Substitutions in a minibinder against a DUF424 family protein

The target is an archaeal DUF424 family protein with the sequence: MVIVGDDMVAKVRVNMFPCENKTEIEVVSNSDGDFIITVVSSCAKAKKFIEGLNPLSLTDLSNKSESKIFKKFIESDMSANCLVLSGVLTAGWVEAGMIARSMAKKGVPLSIEFIE

The starting design is a minibinder of 74 residues: SKKERRVKEIIRAALINDLDRASIVYIFKRMARLSSGDPEIASILRLAERRFKNGAPLEDAKAVLRAILRKLNS

This is the structural model for those sequences.
């Protein structure tokens, strides 16, 4: 059974390799139109990266050059290839309507696969 | 206004990113709701929503968004 309805939120899980940390990211809008992140992660670096980002604007989610998300990632001790950055953006995009909720409900992964 | 600033933010976000058809339709609908106090703008946004829902080429969306942003800034 696909989970739909009142427990459906803009929430993603990032499964990293090789560190094997898991990070769950949820984004909700507040009444001012800002975006609020909550995080559950086995990675202290991911938690530190996300700490202090709230609240986010649509500009933070959509414009790389003006985004405090990208600025903080650049200044952080996160591995350059860590997908947590993409996880924050993806959950935020679902909440902002930049990824269709119908697609998010299907649970289709965004993935990087080793093929050779 | 706060709502007009929000509409401009949505347009700018859509102009610099790649959105699918469902998201394009959704943001036109959302912007039309935010623009309920400006019947001319709201009507233009609802027409755009219907146009893209009915299969207009997505490559046209950014030109439409730019035109609406110019009108809002005039």
């Amino acid at each position: 059974m696909v989970i739909v309805g009142d427990d459906m939120v803009a929430k993603v899980r990032v499964n990293m390799f090789p560190c094997e940390n898991k990070t769950e990211i949820e984004v909700v809008s507040n009444s001012d139109g800002d975006f609020i992140i909550t995080v559950v992660s086995s990675c202290a670096k991911a938690k530190k990266f996300i700490e202090g980002l709230n609240p986010l604007s649509l500009t933070d989610l959509s414009n790389k050059s003006e985004s405090k998300i990208f600025k903080k990632f650049i200044e952080s001790d996160m591995s350059a290839n860590c997908l947590v950055l993409s996880g924050v953006l993806t959950a935020g995009w679902v909440e902002a309507g930049m990824i269709a909720r119908s697609m998010a409900k299907k649970g289709v992964p965004l993935s990087i696969e080793f093929i050779e | 206004s706060k709502k007009e600033r929000r509409v401009k933010e949505i347009i700018r976000a859509a102009l610099i990113n790649d959105l699918d058809r469902a998201s394009i339709v959704y943001i036109f609908k959302r912007m039309a709701r935010l623009s309920s106090g400006d019947p001319e703008i709201a009507s233009i946004l609802r027409l755009a929503e219907r146009r893209f829902k009915n299969g207009a080429p997505l490559e046209d969306a950014k030109a439409v968004l730019r035109a609406i942003l110019r009108k809002l800034n005039s």

All structures and binding outcomes described here are computational predictions, and none has been measured.

The first design, Ile10→Met/Ser23→Asp, is predicted to be strongly deleterious. In the starting binder, Ile10 in helix 1 rests on target Leu58, while Ser23 in helix 2 hydrogen-bonds to the target backbone at Gly97, Met98 and Ala100. The variant cannot be placed reliably, perhaps because a larger, charged side chain fits poorly so close to that backbone.

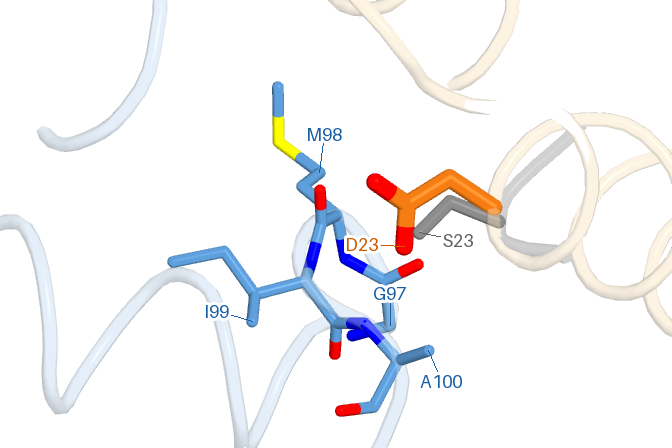
Ser23→Asp overlaid on the earlier pose, with the old side chain gray, the new one orange and target residues Gly97 to Ala100 blue. In every panel, a dashed line is a polar contact in that particular model; the text follows the consensus of the predictions, so the two can differ.

Arg6→Glu/Glu9→Asp gives a large predicted loss. Both helix 1 residues originally graze target Leu58, and Arg6 also brushes target Gly33 and Phe35. No dependable binding mode remains. The charge reversal may matter, but such faint contacts do not explain the result.

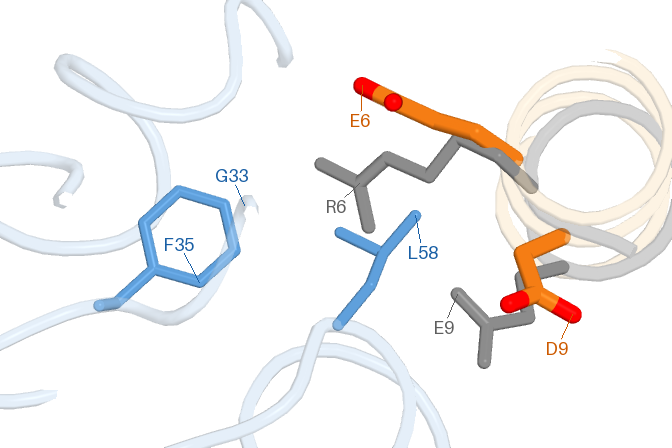
Arg6→Glu/Glu9→Asp beside target Gly33, Phe35 and Leu58.

With Ile10→Glu/Asp20→Tyr, the binder is much less likely to bind, by the model, and its position becomes uncertain. Glutamate brings a charge to the nonpolar contact with target Leu58. Tyrosine adds bulk in the loop after helix 1, where Asp20 only skims target Ala100 and Met103. Either could be responsible.

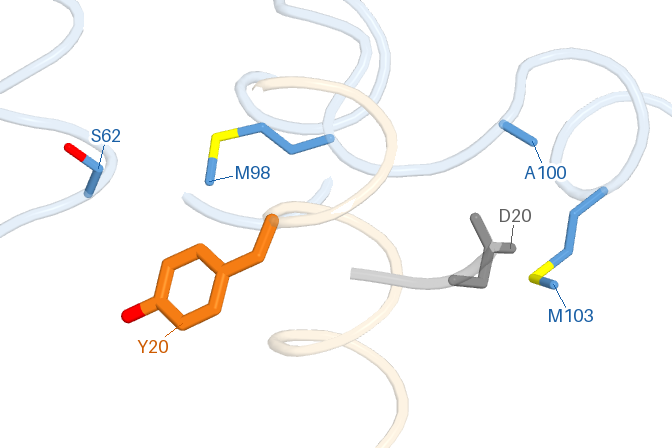
Asp20→Tyr on the earlier pose, near target Met98, Ala100 and Met103.

Lys2→Asp/Leu19→His is predicted to destabilize the complex greatly. Lys2, early in helix 1, hardly reaches target Asp32, whereas the loop residue Leu19 lies against target Met98. The variant has no clear placement, plausibly because a polar ring is a poor partner for methionine.

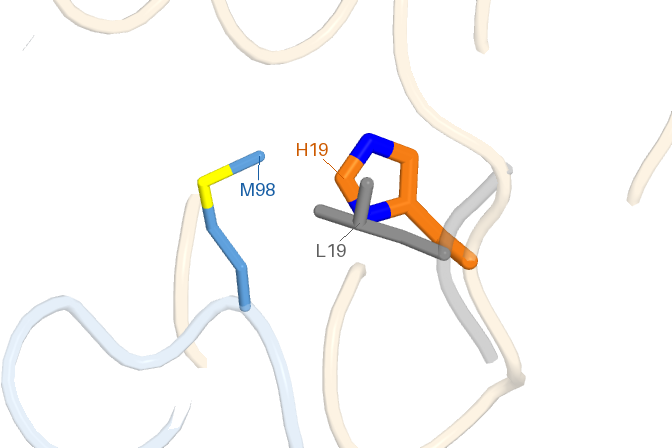
Leu19→His on the earlier pose, next to target Met98.

A large loss is predicted for Arg6→Phe/Arg30→Leu, which is not docked with confidence. Phenylalanine replaces a peripheral charge near target Gly33, and leucine cannot supply the side-chain hydrogen bond that an arginine in helix 2 offers the backbone of target Ala96.

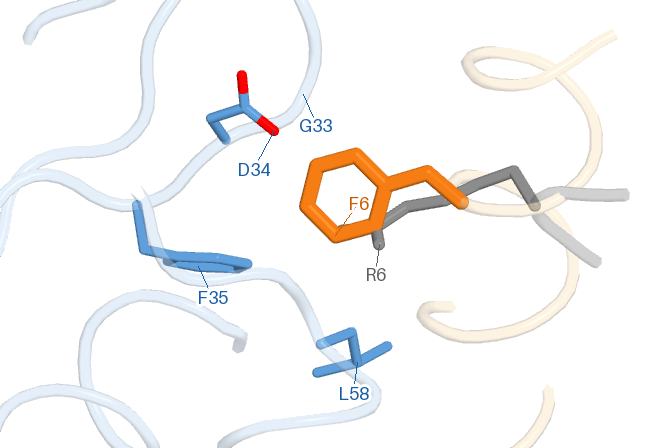
Arg6→Phe beside target Gly33, Asp34, Phe35 and Leu58.

Glu9→Leu/Asn17→Tyr is predicted to be highly deleterious. Glu9 makes little contact, but the loop residue Asn17 hydrogen-bonds to the backbone of target Ser62 and nestles against target Trp93 and Met98. An aromatic ring may be too large for this site, and the model finds no convincing arrangement.

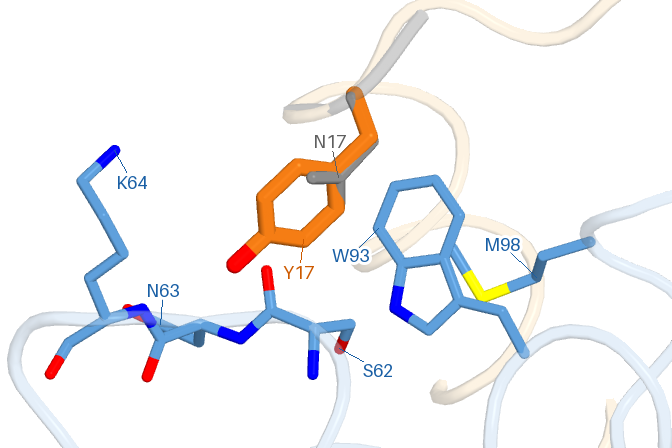
Asn17→Tyr on the earlier pose, among target Ser62, Trp93 and Met98.

Lys2→Met/Asn17→Phe also brings a large predicted loss and an unresolved binding mode. Phenylalanine has no polar group to offer the backbone of target Ser62. Since binder Lys2 is peripheral and both aromatic replacements of Asn17 fare badly, losing the small amide is the likelier cause.

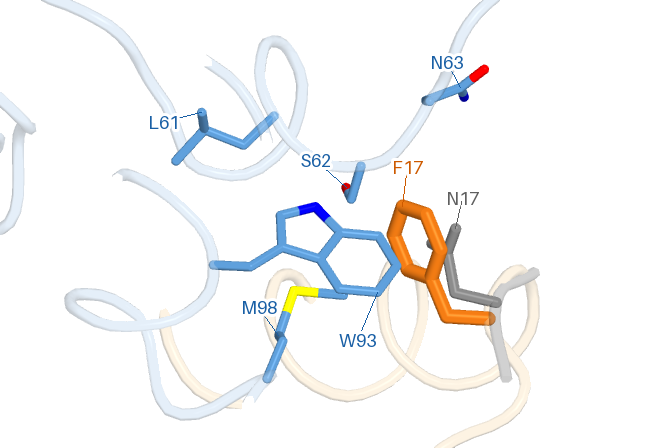
Asn17→Phe on the earlier pose, among target Ser62, Trp93 and Met98.

Asp20→Glu/Tyr26→Met is predicted to be neutral and is not kept. Glu20 preserves the negative charge and the light touch on target Ala100 and Met103. In helix 2, Met26 gives up the tyrosine's contact with target Gly97, which suggests that the ring is dispensable.

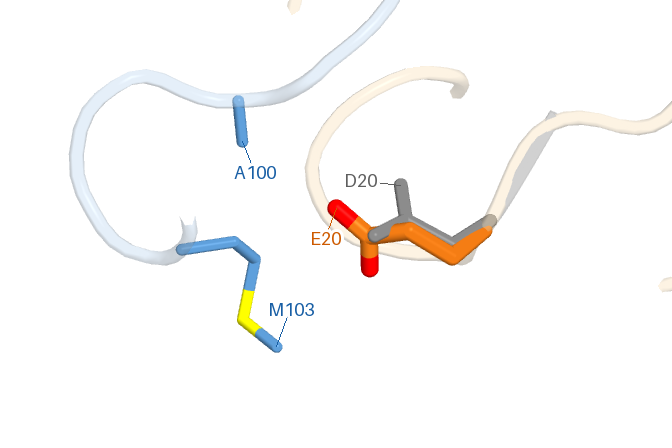
Asp20→Glu beside target Ala100 and Met103.

Ala13→Tyr/Ala22→Arg makes binding far less likely, by the model, with no trustworthy pose. Ala13 in helix 1 sits against target Leu58 and Met98, where there is probably little room for tyrosine. Arginine also adds a long, charged chain in helix 2, where Ala22 just reaches target Ala100.

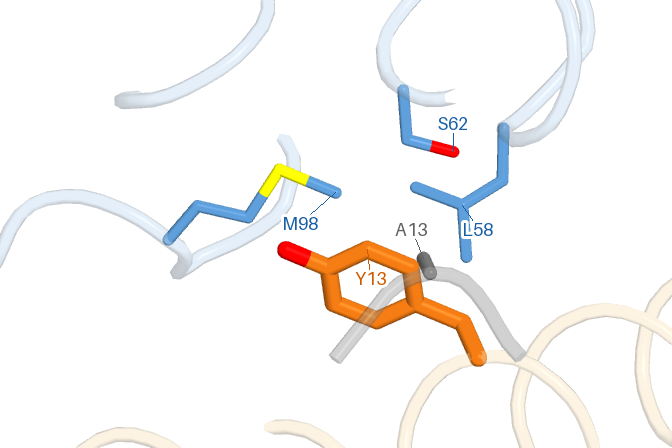
Ala13→Tyr beside target Leu58, Ser62 and Met98.

Lys2→His/Ser23→Leu is predicted to destabilize the complex severely, leaving its geometry uncertain. Lys2 has only a marginal contact with target Asp32 to lose. Leucine at binder position 23, however, removes the hydroxyl and may crowd the target backbone around Met98.

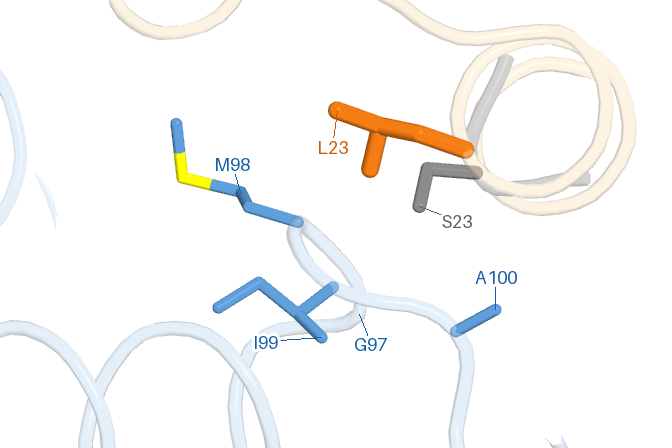
Ser23→Leu on the earlier pose, against target Gly97 to Ala100.

For Leu19→Tyr/Asp20→Trp, the predicted loss is large and no reliable pose emerges. The original loop residues meet target Met98 and lightly touch target Ala100 and Met103. Adjacent aromatic rings may be more than this space can hold.

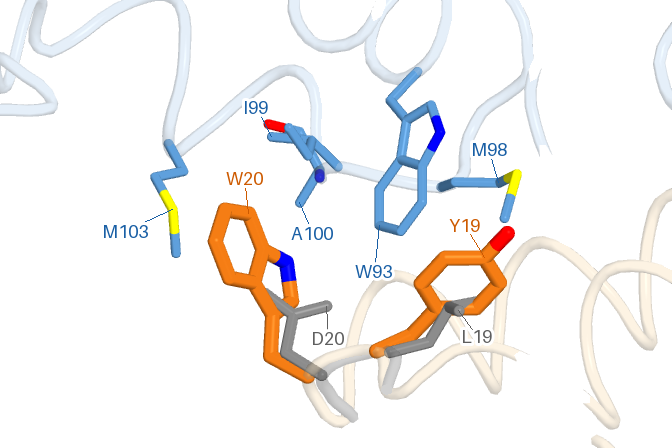
Leu19→Tyr/Asp20→Trp on the earlier pose, near target Trp93, Met98 and Met103.

Glu9→Arg/Asp20→Asn is predicted to be strongly deleterious, and the binder loses its defined placement. Both substitutions remove negative charge, near target Leu58 and Ala100 respectively, but the slight original contacts offer no clear explanation.

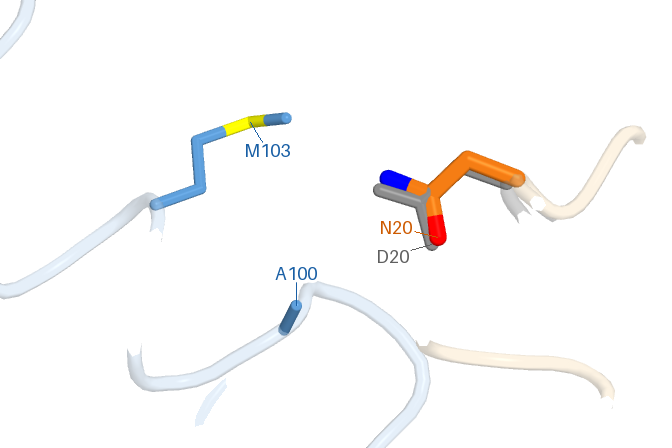
Asp20→Asn on the earlier pose, beside target Ala100 and Met103.

Tyr26→Ser/Val64→Ser is predicted to be beneficial and replaces the starting binder as the best design so far. Ser26 loses the contact with target Gly97, and position 64 in helix 4 has no stable target contact before or after. Elsewhere, binder Glu9 gains hydrogen bonds to the side chain and backbone of target Thr59, and binder Asp20 bonds to the backbone of target Ala100. Removing the ring may let the binder settle differently, although neither substitution is tested alone.

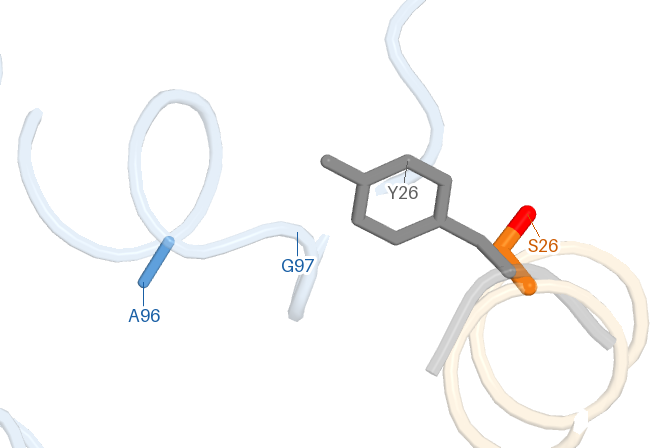
Tyr26→Ser beside target Ala96 and Gly97.

On this new background, Glu9→Val/Ile16→Val gives a large predicted loss, with no credible docking. Valine cannot reproduce the hydrogen bonds from Glu9 to target Leu58 and Thr59, and shortening Ile16 in helix 1 may loosen its contact with target Asn63.

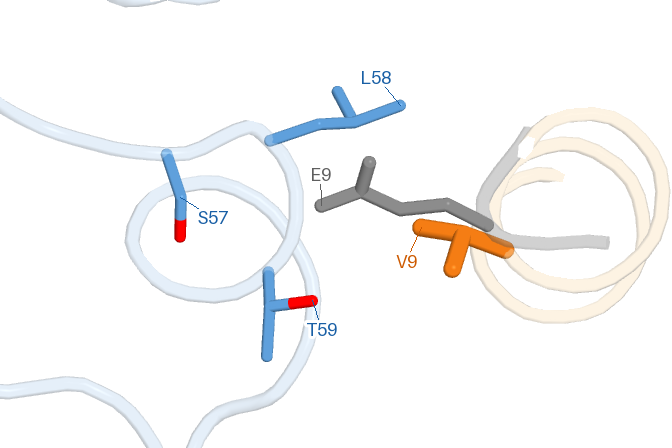
Glu9→Val beside target Ser57, Leu58 and Thr59.

Ile10→Leu/Ser23→Phe is much less likely to bind, by the model, than the best design so far. There, Ile10 only brushes target Leu58, while Ser23 contacts target Met98 and bonds to the backbone of target Ala100. The variant finds no settled position, consistent with a site too tight for phenylalanine.

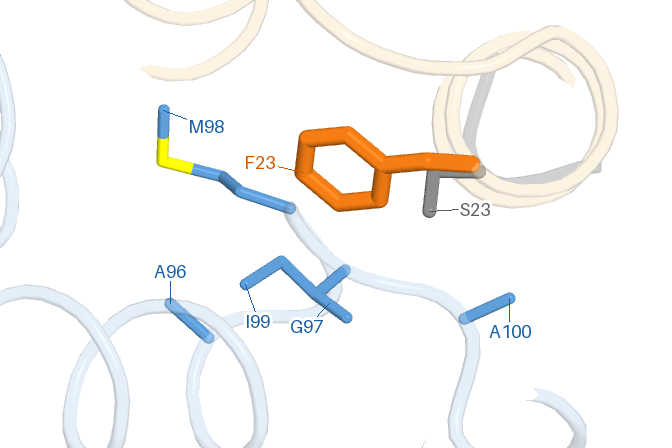
Ser23→Phe on the earlier pose, against target Ala96 to Ala100.

Ser23→Glu/Arg30→Asn is predicted to be deleterious, though less severely. It replaces the helix 2 residues that bond to the target backbone at Ala100 and Ala96, and its pose is doubtful. Glutamate may be too long for the former site and asparagine too short for the latter.

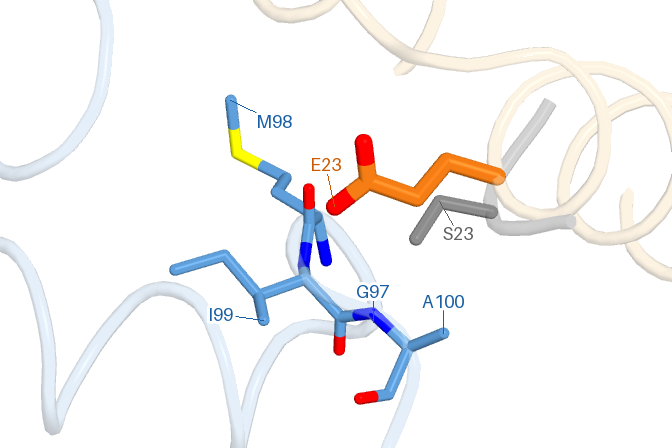
Ser23→Glu on the earlier pose, against target Gly97 to Ala100.

Ala22→Val/Ile27→Thr gives a large predicted gain, and both helix 2 substitutions are carried forward. Where Ala22 only grazed target Ala100, Val22 presses against target Met103, while Thr27, like isoleucine, scarcely meets target Gly97. Binder Arg6 gains a hydrogen bond to the backbone of target Gly33, and Ser23 now contacts target Ile99. Binder Glu9 loses its packing against target Leu58 and its bonds to Thr59. The added nonpolar contact of valine is a plausible contributor, but its share cannot be separated from that of threonine.

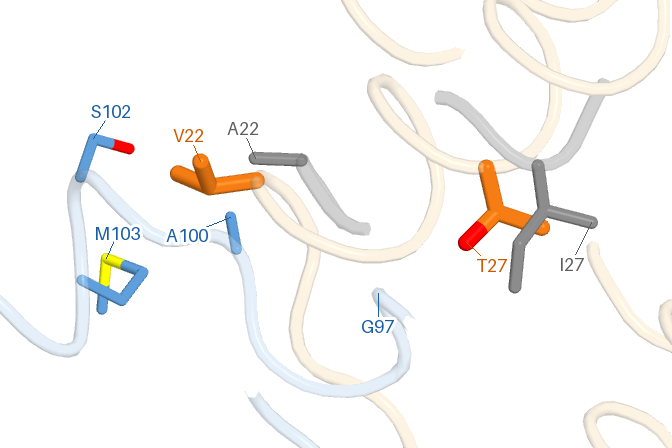
Ala22→Val/Ile27→Thr beside target Gly97, Ala100, Ser102 and Met103.

Glu4→Leu/Leu19→Met is predicted to stabilize the complex further and becomes the best design so far. Position 4 in helix 1 makes no persistent target contact with either side chain. Met19 keeps the contact with target Met98, and binder Thr27 gains a hydrogen bond to the backbone of target Gly97. A flexible, nonpolar chain may fit where the rings of histidine and tyrosine do not, although Leu4 could contribute indirectly.

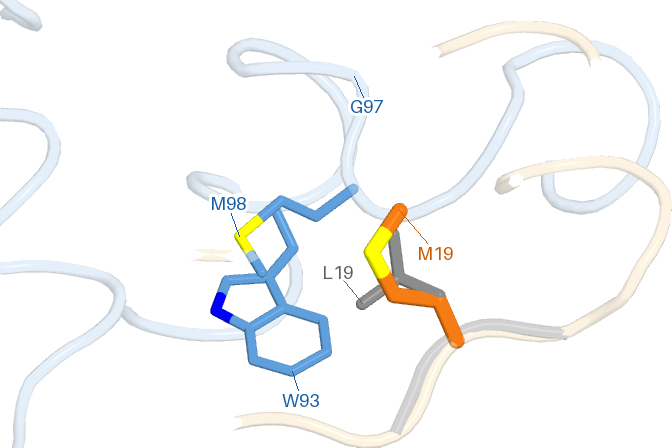
Leu19→Met beside target Trp93, Gly97 and Met98.

Ile10→Tyr/Glu59→Ala is predicted to be strongly deleterious and is discarded. Unlike the lightly touching isoleucine, Tyr10 lies firmly against target Leu58 and bonds to the backbone of target Ala96, and binder Glu9 regains its packing on that leucine. Binder position 59 in helix 4 remains without stable contact. However, the hydrogen bonds from binder Arg6 and Thr27 to target Gly33 and Gly97 disappear. The ring may gain its own contacts by displacing more useful ones.

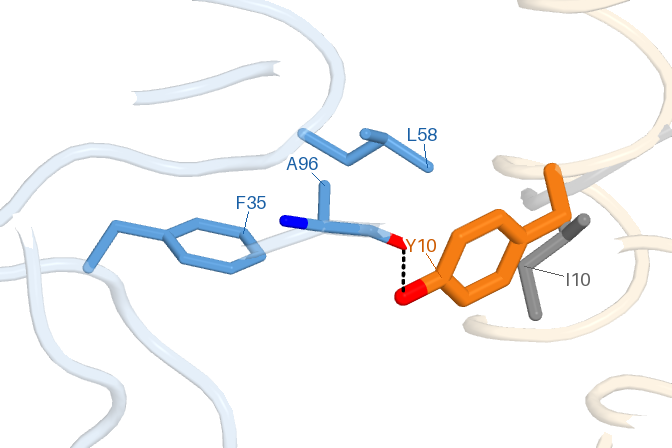
Ile10→Tyr beside target Phe35, Leu58 and Ala96.

The best design overall carries Glu4→Leu/Leu19→Met/Ala22→Val/Tyr26→Ser/Ile27→Thr/Val64→Ser. It shows a large predicted gain over the start, and its interface is modelled with confidence. Its sequence is: SKKLRRVKEIIRAALINDMDRVSIVSTFKRMARLSSGDPEIASILRLAERRFKNGAPLEDAKASLRAILRKLNS

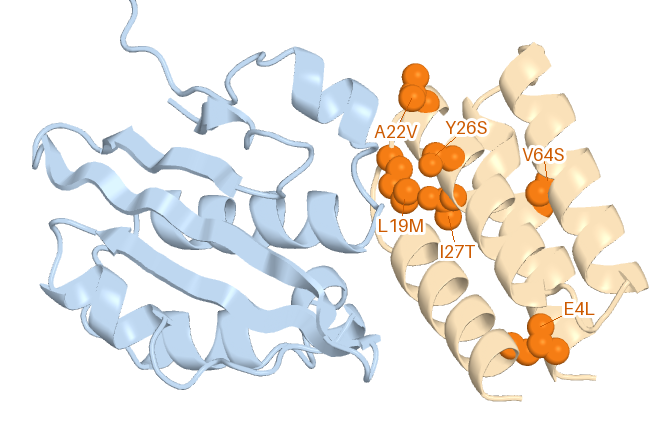
The final complex, with the target pale blue, the binder pale orange and side chains that differ from the start as orange spheres.

The predictions favor a binder that covers target Leu58, Met98 and Met103 with modestly sized side chains while hydrogen-bonding to the nearby backbone. For packing, they favor a small Ala13 against target Leu58 and Met98, Ile16 against target Asn63, methionine or leucine at position 19 against target Met98, and Val22 with an acidic residue 20 beside target Met103. The hydrogen bonds come from long arginines at binder positions 6 and 30, reaching target Gly33 and Ala96, and from the compact, polar Asn17, Ser23 and Thr27, reaching target Ser62, Ala100 and Gly97.

The predictions disfavor aromatic rings at binder positions 6, 10, 13, 17, 19 and 20, and anything larger than serine at 23. Every design that replaces Glu9 or Ile10 also loses ground, whereas Tyr26 can be spared. Because all substitutions are made in pairs, these preferences for individual positions remain inferences.